Recognition of a phage tail assembly chaperone by a helical minibinder

The target is a phage tail assembly chaperone from Providencia, and the chain used here may be just one domain of the protein. Its site is mostly helical, with nonpolar side chains lying beside polar and charged ones. All structures and binding effects described here are model predictions, and none is an experimental finding.

The target sequence is: MAKVKKSNLRDLALSASQSFRTKKVIVPEWGDLEVTVREPSIQARIQCSEFMREKEGEELTSTQKALRNIEGDAVIFINILLDEDGSHVFTEEDLPALLETYGPVHARLLSEAFALTISVLDAEKK

The starting binder, 64 residues long, is: SPLEAAKNYRRDIGTTWLNIQQSQEVIAVLEANPGNPDDEKIEAIVEKIEGAKEEMFADVDAIQ

The two are predicted to dock like this:
Amino acid sequence: MAKVKKSNLRDLALSASQSFRTKKVIVPEWGDLEVTVREPSIQARIQCSEFMREKEGEELTSTQKALRNIEGDAVIFINILLDEDGSHVFTEEDLPALLETYGPVHARLLSEAFALTISVLDAEKK
Amino acid sequence: SPLEAAKNYRRDIGTTWLNIQQSQEVIAVLEANPGNPDDEKIEAIVEKIEGAKEEMFADVDAIQ
């Protein structure tokens, strides 16, 4: 009878659920739906930065610059929003649809996700 | 070096956090007058955004 099971360190170390803190949030605006937010990854922040950079020959009005900033935030938002099973709710293919409705609730959830990382950094400072 | 990477990560988190705060201000302005936003307020926020973006881009580039 083969009974040996060992923790697979590689699988655990690569697991997003084991690598990032999470927090459950009730969203009254969405019918009291419970969602999970997690710490944003470095990759998501890099993707945000690359998305927000103005391209060669691109000239944006002030409003377009402001909207580009919100669009960058939405890129990170896709990374941090999880369902109750810990799976991502959106993919990058959903970005256009997400942007049509991106607003105060999304911004609040994103801030909650960043607070998870910031609180750890503040603790290390002391 | 791992130490330099940790310092760059801390700066990136801080500058991105500030940028997100500016986005919240933009959203509030846009929602206050849907379809006809206050251009003066938008321009003021954009000035802050552009300054914060330069720092954010520099911090992200240092991570890579």

The binder's first helix runs along the site. Its I13, W17 and I20 lie against a nonpolar stretch that includes target L110, F114, I118 and L121, while its N19 and S23 hydrogen-bond to target N69, and its I27 rests by the loop at target Y102 and G103. The second helix meets the target around S62 and, farther along, around M52. Each mutant carries one swap and is compared with the current lead, meaning the best design so far, which at first is the starting binder.

The binder with F57L is predicted to be a comparable hit to the current lead. In the second helix, F57 lies against target S49, M52 and R53. The smaller leucine keeps S49 and R53 but loses M52, while binder K53 gains a salt bridge to target E54. The aromatic ring seems dispensable, but with no advantage to the swap, F57 stays.

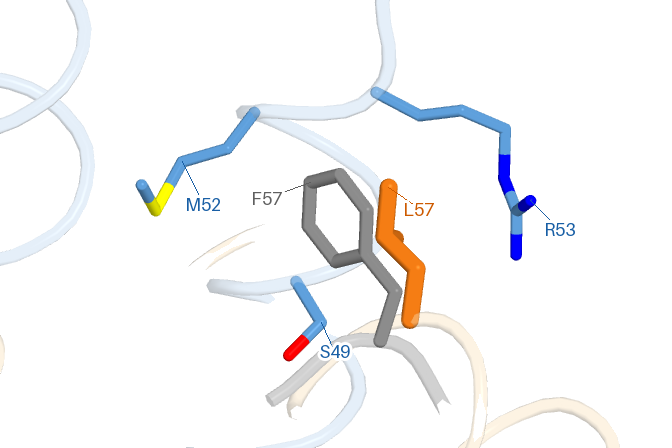
F57L beside target S49, M52 and R53, with the old side chain gray, the new one orange and target residues blue. The close-ups each come from a single predicted structure, whose polar contacts are dashed; the text counts only contacts that most of the models share.

After V46R, the binder is predicted to show a loss in affinity relative to the current lead. V46, also in the second helix, fits against target S62, K65 and A66. The arginine mutant has no reliable bound structure, so its contacts are unknown. A long, positive side chain may be hard to fit so close to the target's lysine.

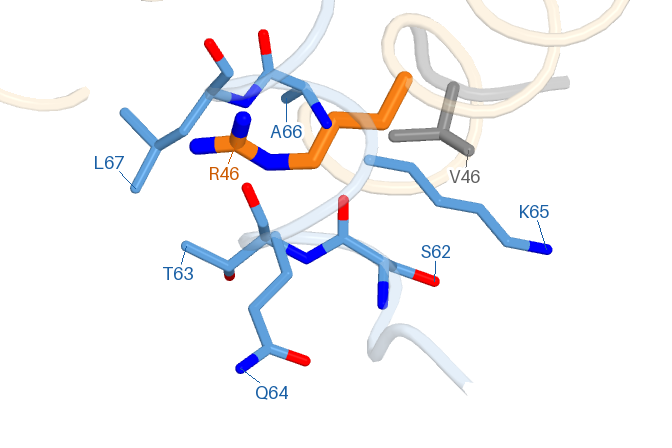
V46R laid onto the earlier design's pose, near target S62, K65 and A66.

If I20V is made, the binder is expected to bind the target equally well. Both isoleucine and valine reach target L110 and F114 from the first helix. This nonpolar contact apparently survives the removal of one carbon, and the lead keeps I20.

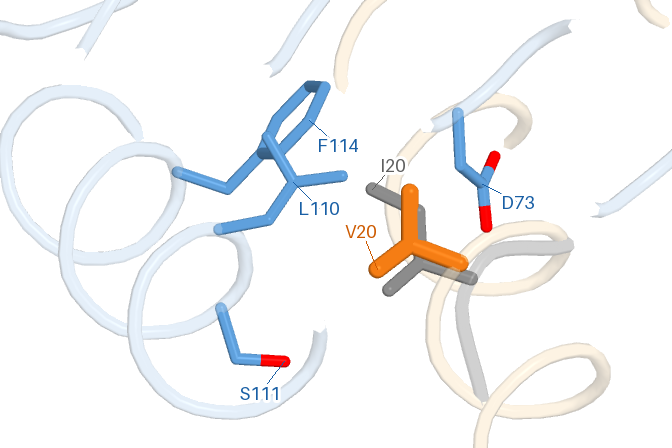
I20V with target D73, L110, S111 and F114.

Here Q24M keeps predicted binding steady. One turn beyond I20, Q24 rests on target A107 and hydrogen-bonds to its backbone and to target S111. Methionine keeps only the packing, while binder W17 picks up target A115. Hydrogen bonds may yield little net benefit when water can satisfy the same groups, which could explain this tolerance.

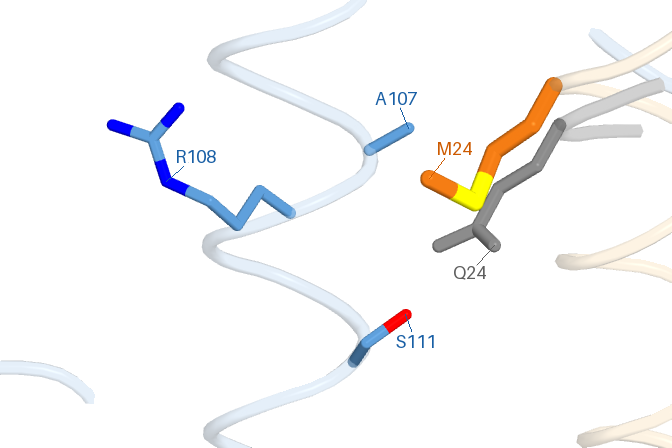
Q24M with target A107, R108 and S111.

The binder with Q24N is a comparable hit to the current lead in the prediction. The shorter amide makes the opposite trade, keeping the hydrogen bond to target S111 and letting go of A107. Neither contact appears essential by itself, and Q24 remains.

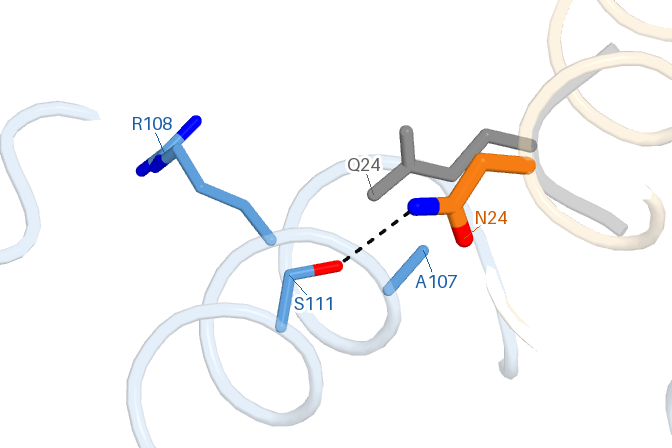
Q24N with target A107, R108 and S111.

After E54A, the binder shows a computed gain in affinity over the current lead. Neither glutamate nor alanine at this second-helix position makes lasting contact with the target, so the contacts do not explain the gain. Alanine favors helices, and the swap removes a charge from an acidic stretch of the binder, either of which might help. This mutant becomes the current lead.

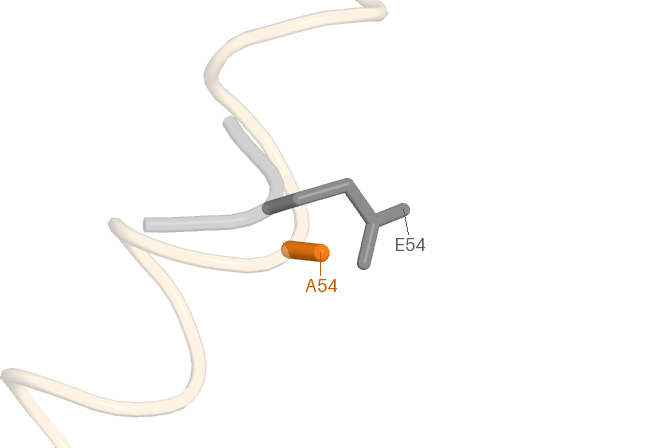
E54A, with no target residue close enough to be drawn.

If E43V is made, the binder is predicted to bind the target far worse. E43, early in the second helix, only grazes target S62, yet the valine mutant cannot be placed on the target with confidence. So light a contact hardly accounts for the loss. Valine branches close to the backbone and suits a helix less well than glutamate, so the cause may lie within the binder.

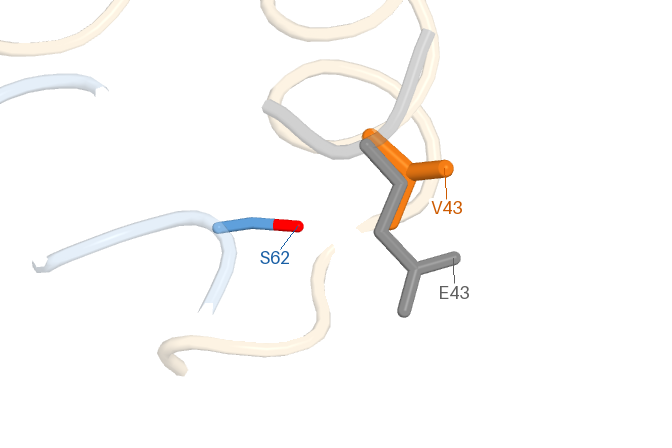
E43V beside target S62.

Here Q21S lowers predicted binding. Q21 lies in the first helix with no persistent target contact, and the serine mutant yields no dependable complex to inspect. Serine's weaker preference for a helix is one possible cause. The lead keeps Q21.

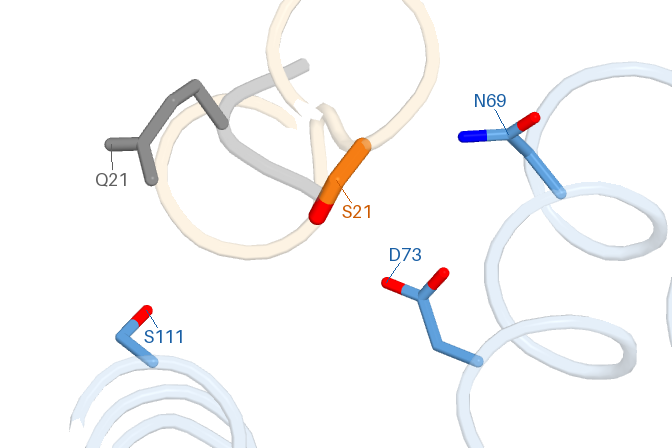
Q21S laid onto the earlier design's pose, with target N69, D73 and S111.

The binder with D59E is predicted to be a much stronger hit than the current lead. Position 59, late in the second helix, holds no steady contact with the target before or after, and the changes appear elsewhere. Binder N19 packs against target N69, I20 reaches target S111, and D39 hydrogen-bonds to target T63. Meanwhile binder I13 leaves target I118, Q24 loses its bond to S111, and binder I42 leaves target S62. Glutamate has the same charge as aspartate but favors a helix more, so a steadier helix and a better-seated binder are a plausible explanation. The current lead now carries E54A/D59E.

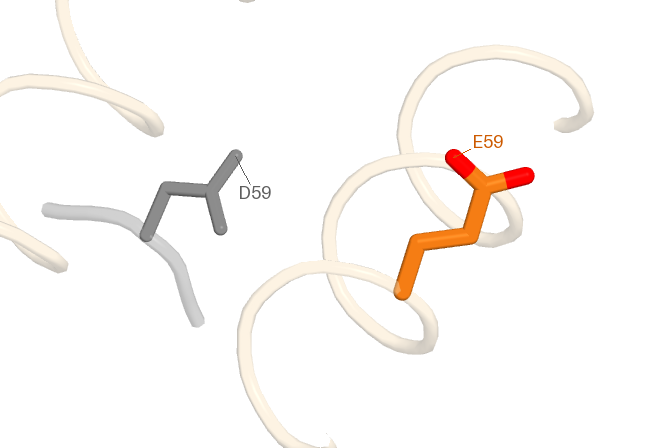
D59E, with the old binder laid onto the new pose and no target residue close enough to be drawn.

After V46I, the binder is expected to show parity in affinity with the current lead. V46 now touches only target S62, and isoleucine does the same. Elsewhere binder T16 loses target R45 and V26 loses target I70. The extra carbon seems to fit without finding a new partner, and valine stays.

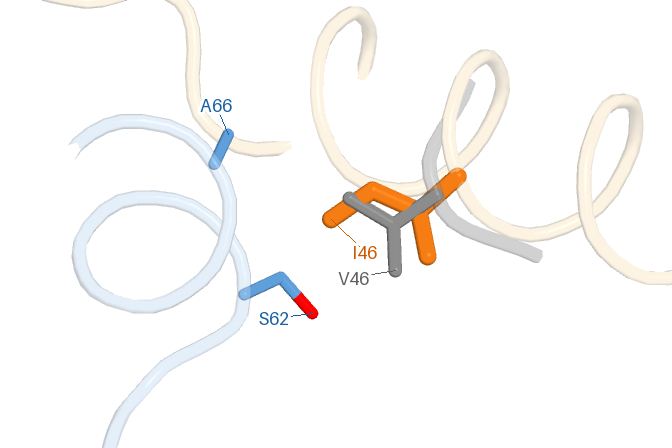
V46I with target S62 and A66.

If S23H is made, the modelled binder binds the target far worse. S23, midway along the first helix, hydrogen-bonds to target N69 and D73. Histidine presses against both but keeps only the bond to D73, and the binder shifts on the target. Binder N19 loses its backbone hydrogen bond and packing with N69, and I20 loses target S111. New contacts from binder E50 and K53 do not make up the loss. The ring is probably too bulky for a place that a small hydroxyl fills neatly.

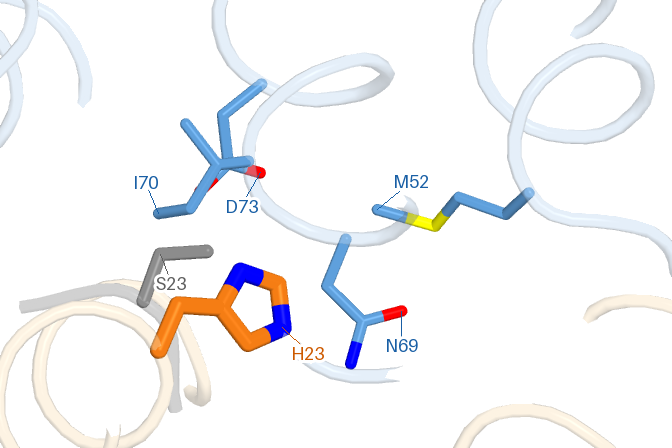
S23H with target M52, N69, I70 and D73.

Here Q22I leaves computed binding unchanged. Q22, next to S23, brushes target A66 and N69, whereas isoleucine packs against N69. A nonpolar contact with a polar amide probably offers little, and the swap is not retained.

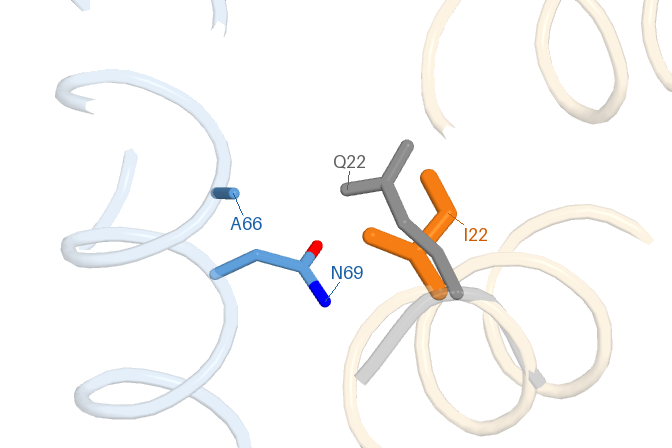
Q22I with target A66 and N69.

The binder with N19K is predicted to be a much weaker hit than the current lead. N19 engages target N69 through packing and through side-chain and backbone hydrogen bonds. Lysine still packs and bonds there, reaches target M52 and forms a salt bridge with target D73, but the backbone bond disappears. Although a few contacts form elsewhere, binder I20, V26 and D39 lose target S111, A66 and T63, respectively. The salt bridge may not repay the cost of stripping water from its charges and disturbing the fit of the compact amide.

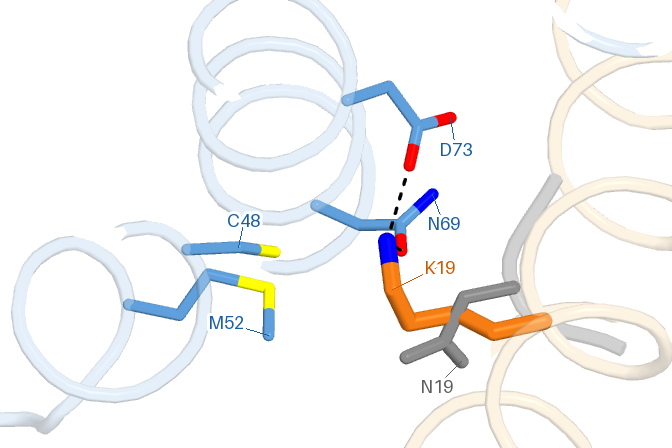
N19K with target C48, M52, N69 and D73.

After R10E, the binder shows a large predicted loss in affinity relative to the current lead. By this stage R10, early in the first helix, merely skims target K125. Glutamate does likewise, forming no salt bridge despite its opposite charge. Farther off, binder T16 loses target R45, S23 loses its bond to target N69, and the bonding of N19 to N69 is rearranged. Binder Y9 gains a hydrogen bond to R45. The local contact does not explain the loss, but the charge reversal may alter how the whole helix sits.

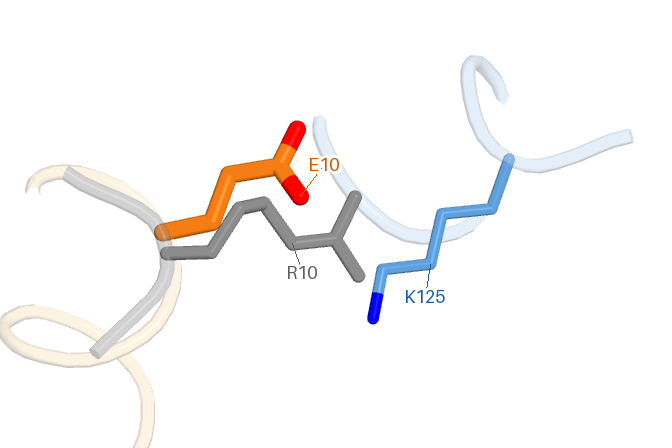
R10E beside target K125.

If D39E is made, the binder is expected to bind the target far worse. D39, near the start of the second helix, hydrogen-bonds to target T63, and glutamate keeps that bond. As with R10E, however, T16 loses target R45, S23 loses target N69, and N19 bonds differently. Binder D12 gains a bond to target S49. Holding T63 with a longer side chain may push the rest of the interface out of alignment. The same substitution that helps at position 59 is costly where the side chain meets the target.

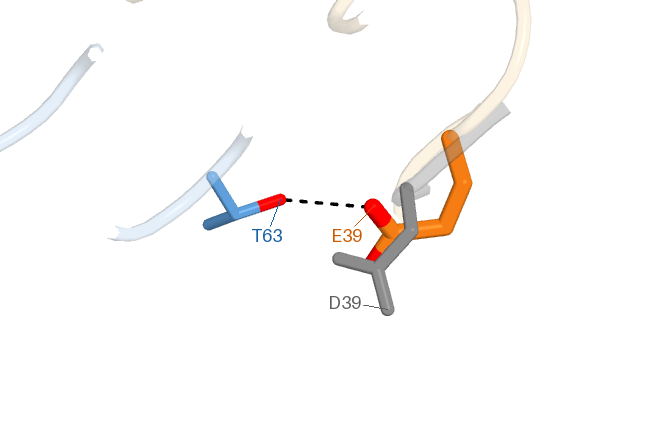
D39E beside target T63.

Here I20K sharply lowers predicted binding. In the lead, I20 nestles against target L110, S111 and F114, and with lysine no credible bound arrangement emerges. Since valine is tolerated, the likely difficulty is placing a long, charged side chain against a largely nonpolar patch.

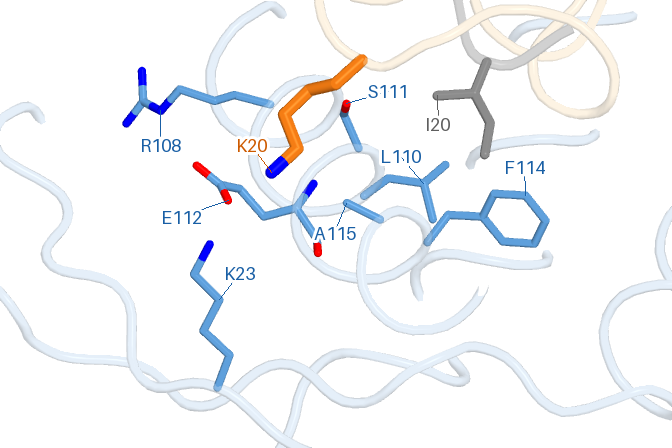
I20K laid onto the earlier design's pose, near target L110, S111 and F114.

The binder with V46Y is a much weaker hit than the current lead in the prediction. Tyrosine keeps valine's contact with target S62 and adds K65, but the binder moves, and its T16 and D39 lose target R45 and T63. Together with the arginine and isoleucine mutants, this suggests that position 46 has room only for a modest side chain.

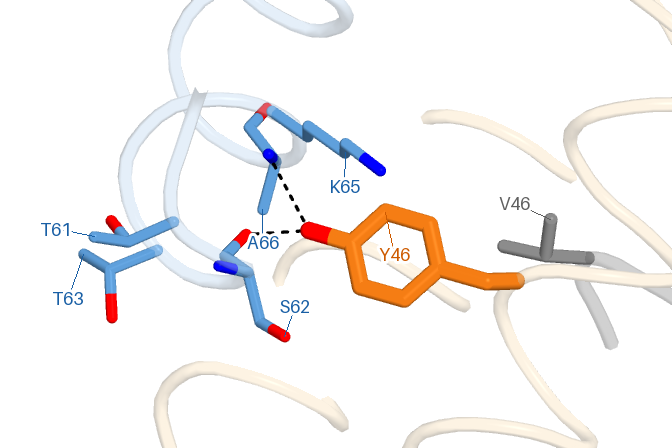
V46Y with target T61, S62, T63, K65 and A66.

After Q24H, the binder is predicted to show parity in affinity with the current lead. Q24 now simply leans on target A107, and histidine extends that contact to target R108. As with methionine and asparagine, the position seems forgiving but unrewarding, and glutamine is kept.

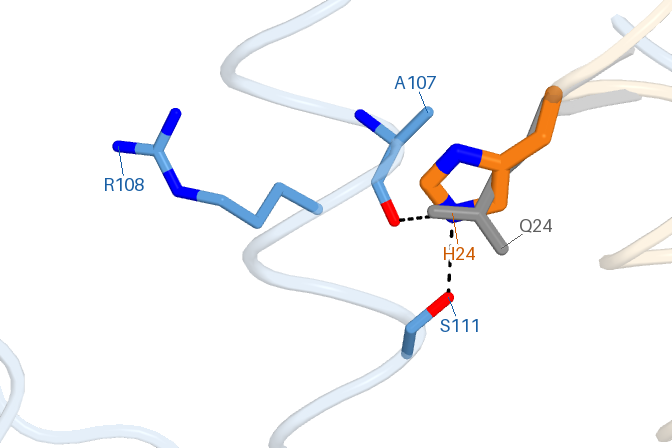
Q24H with target A107, R108 and S111.

If I13L is made, the binder is predicted to bind the target far worse. I13 sits against target F114 and L121, and leucine adds target R45, T117 and I118. Yet binder T16 again loses R45, S23 loses its bond to target N69, and N19 rearranges, gaining a bond to target D73. Leucine branches farther from the backbone than isoleucine, and that shape may reseat the first helix. Touching more of the target need not mean fitting it better.

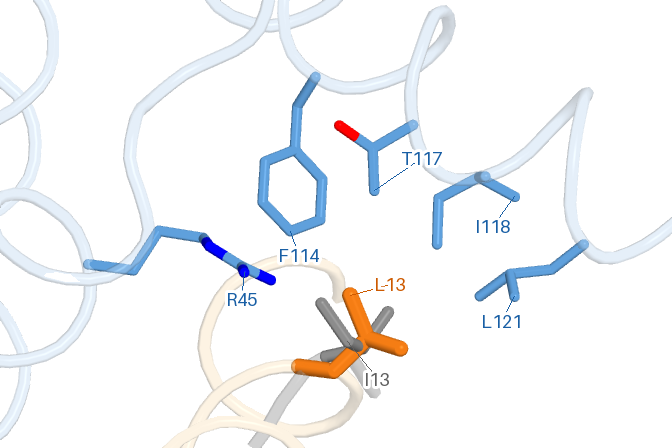
I13L with target R45, F114, T117, I118 and L121.

The best design overall carries E54A/D59E and is predicted to bind far better than the starting binder. Its interface is modelled with confidence, and neither swapped residue is in steady contact with the target.

The final sequence is: SPLEAAKNYRRDIGTTWLNIQQSQEVIAVLEANPGNPDDEKIEAIVEKIEGAKAEMFAEVDAIQ

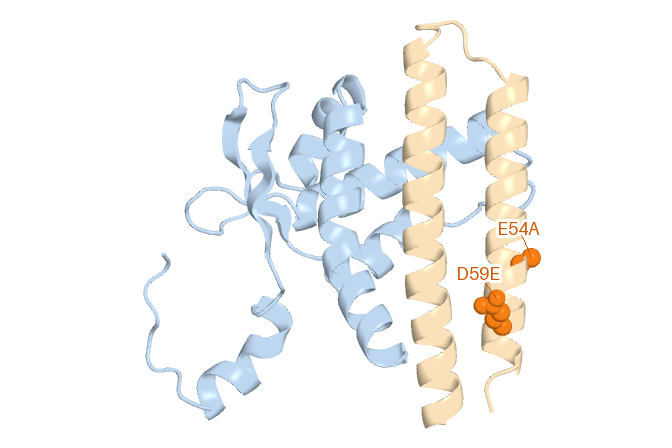
The final complex, with the target pale blue, the binder pale orange and the side chains that differ from the start as orange spheres.

For this target, the predictions favor a binder whose first helix carries most of the interface. Binder I13, T16, W17 and I20 cover the nonpolar patch around target F114, with isoleucine preferred to leucine at 13 and either isoleucine or valine at 20. The compact, polar N19 and S23 suit target N69 and D73. Binder D12 pairs with target R45, and V26 and I27 cover target I70 and the nearby loop, although these positions are untested. In the second helix, the predictions favor the short D39 at target T63 and a small aliphatic residue at 46 beside target S62. Positions 22, 24 and 57 accept the alternatives tried.

The predictions argue against lysine at 19 or 20, bulk at 23 or 46, and a longer acid at 39, even where a swap adds contacts. They also favor keeping R10, Q21 and E43, despite slight or absent contact, and placing alanine at 54 and glutamate at 59, where the benefit plausibly comes from supporting the binder's own helix.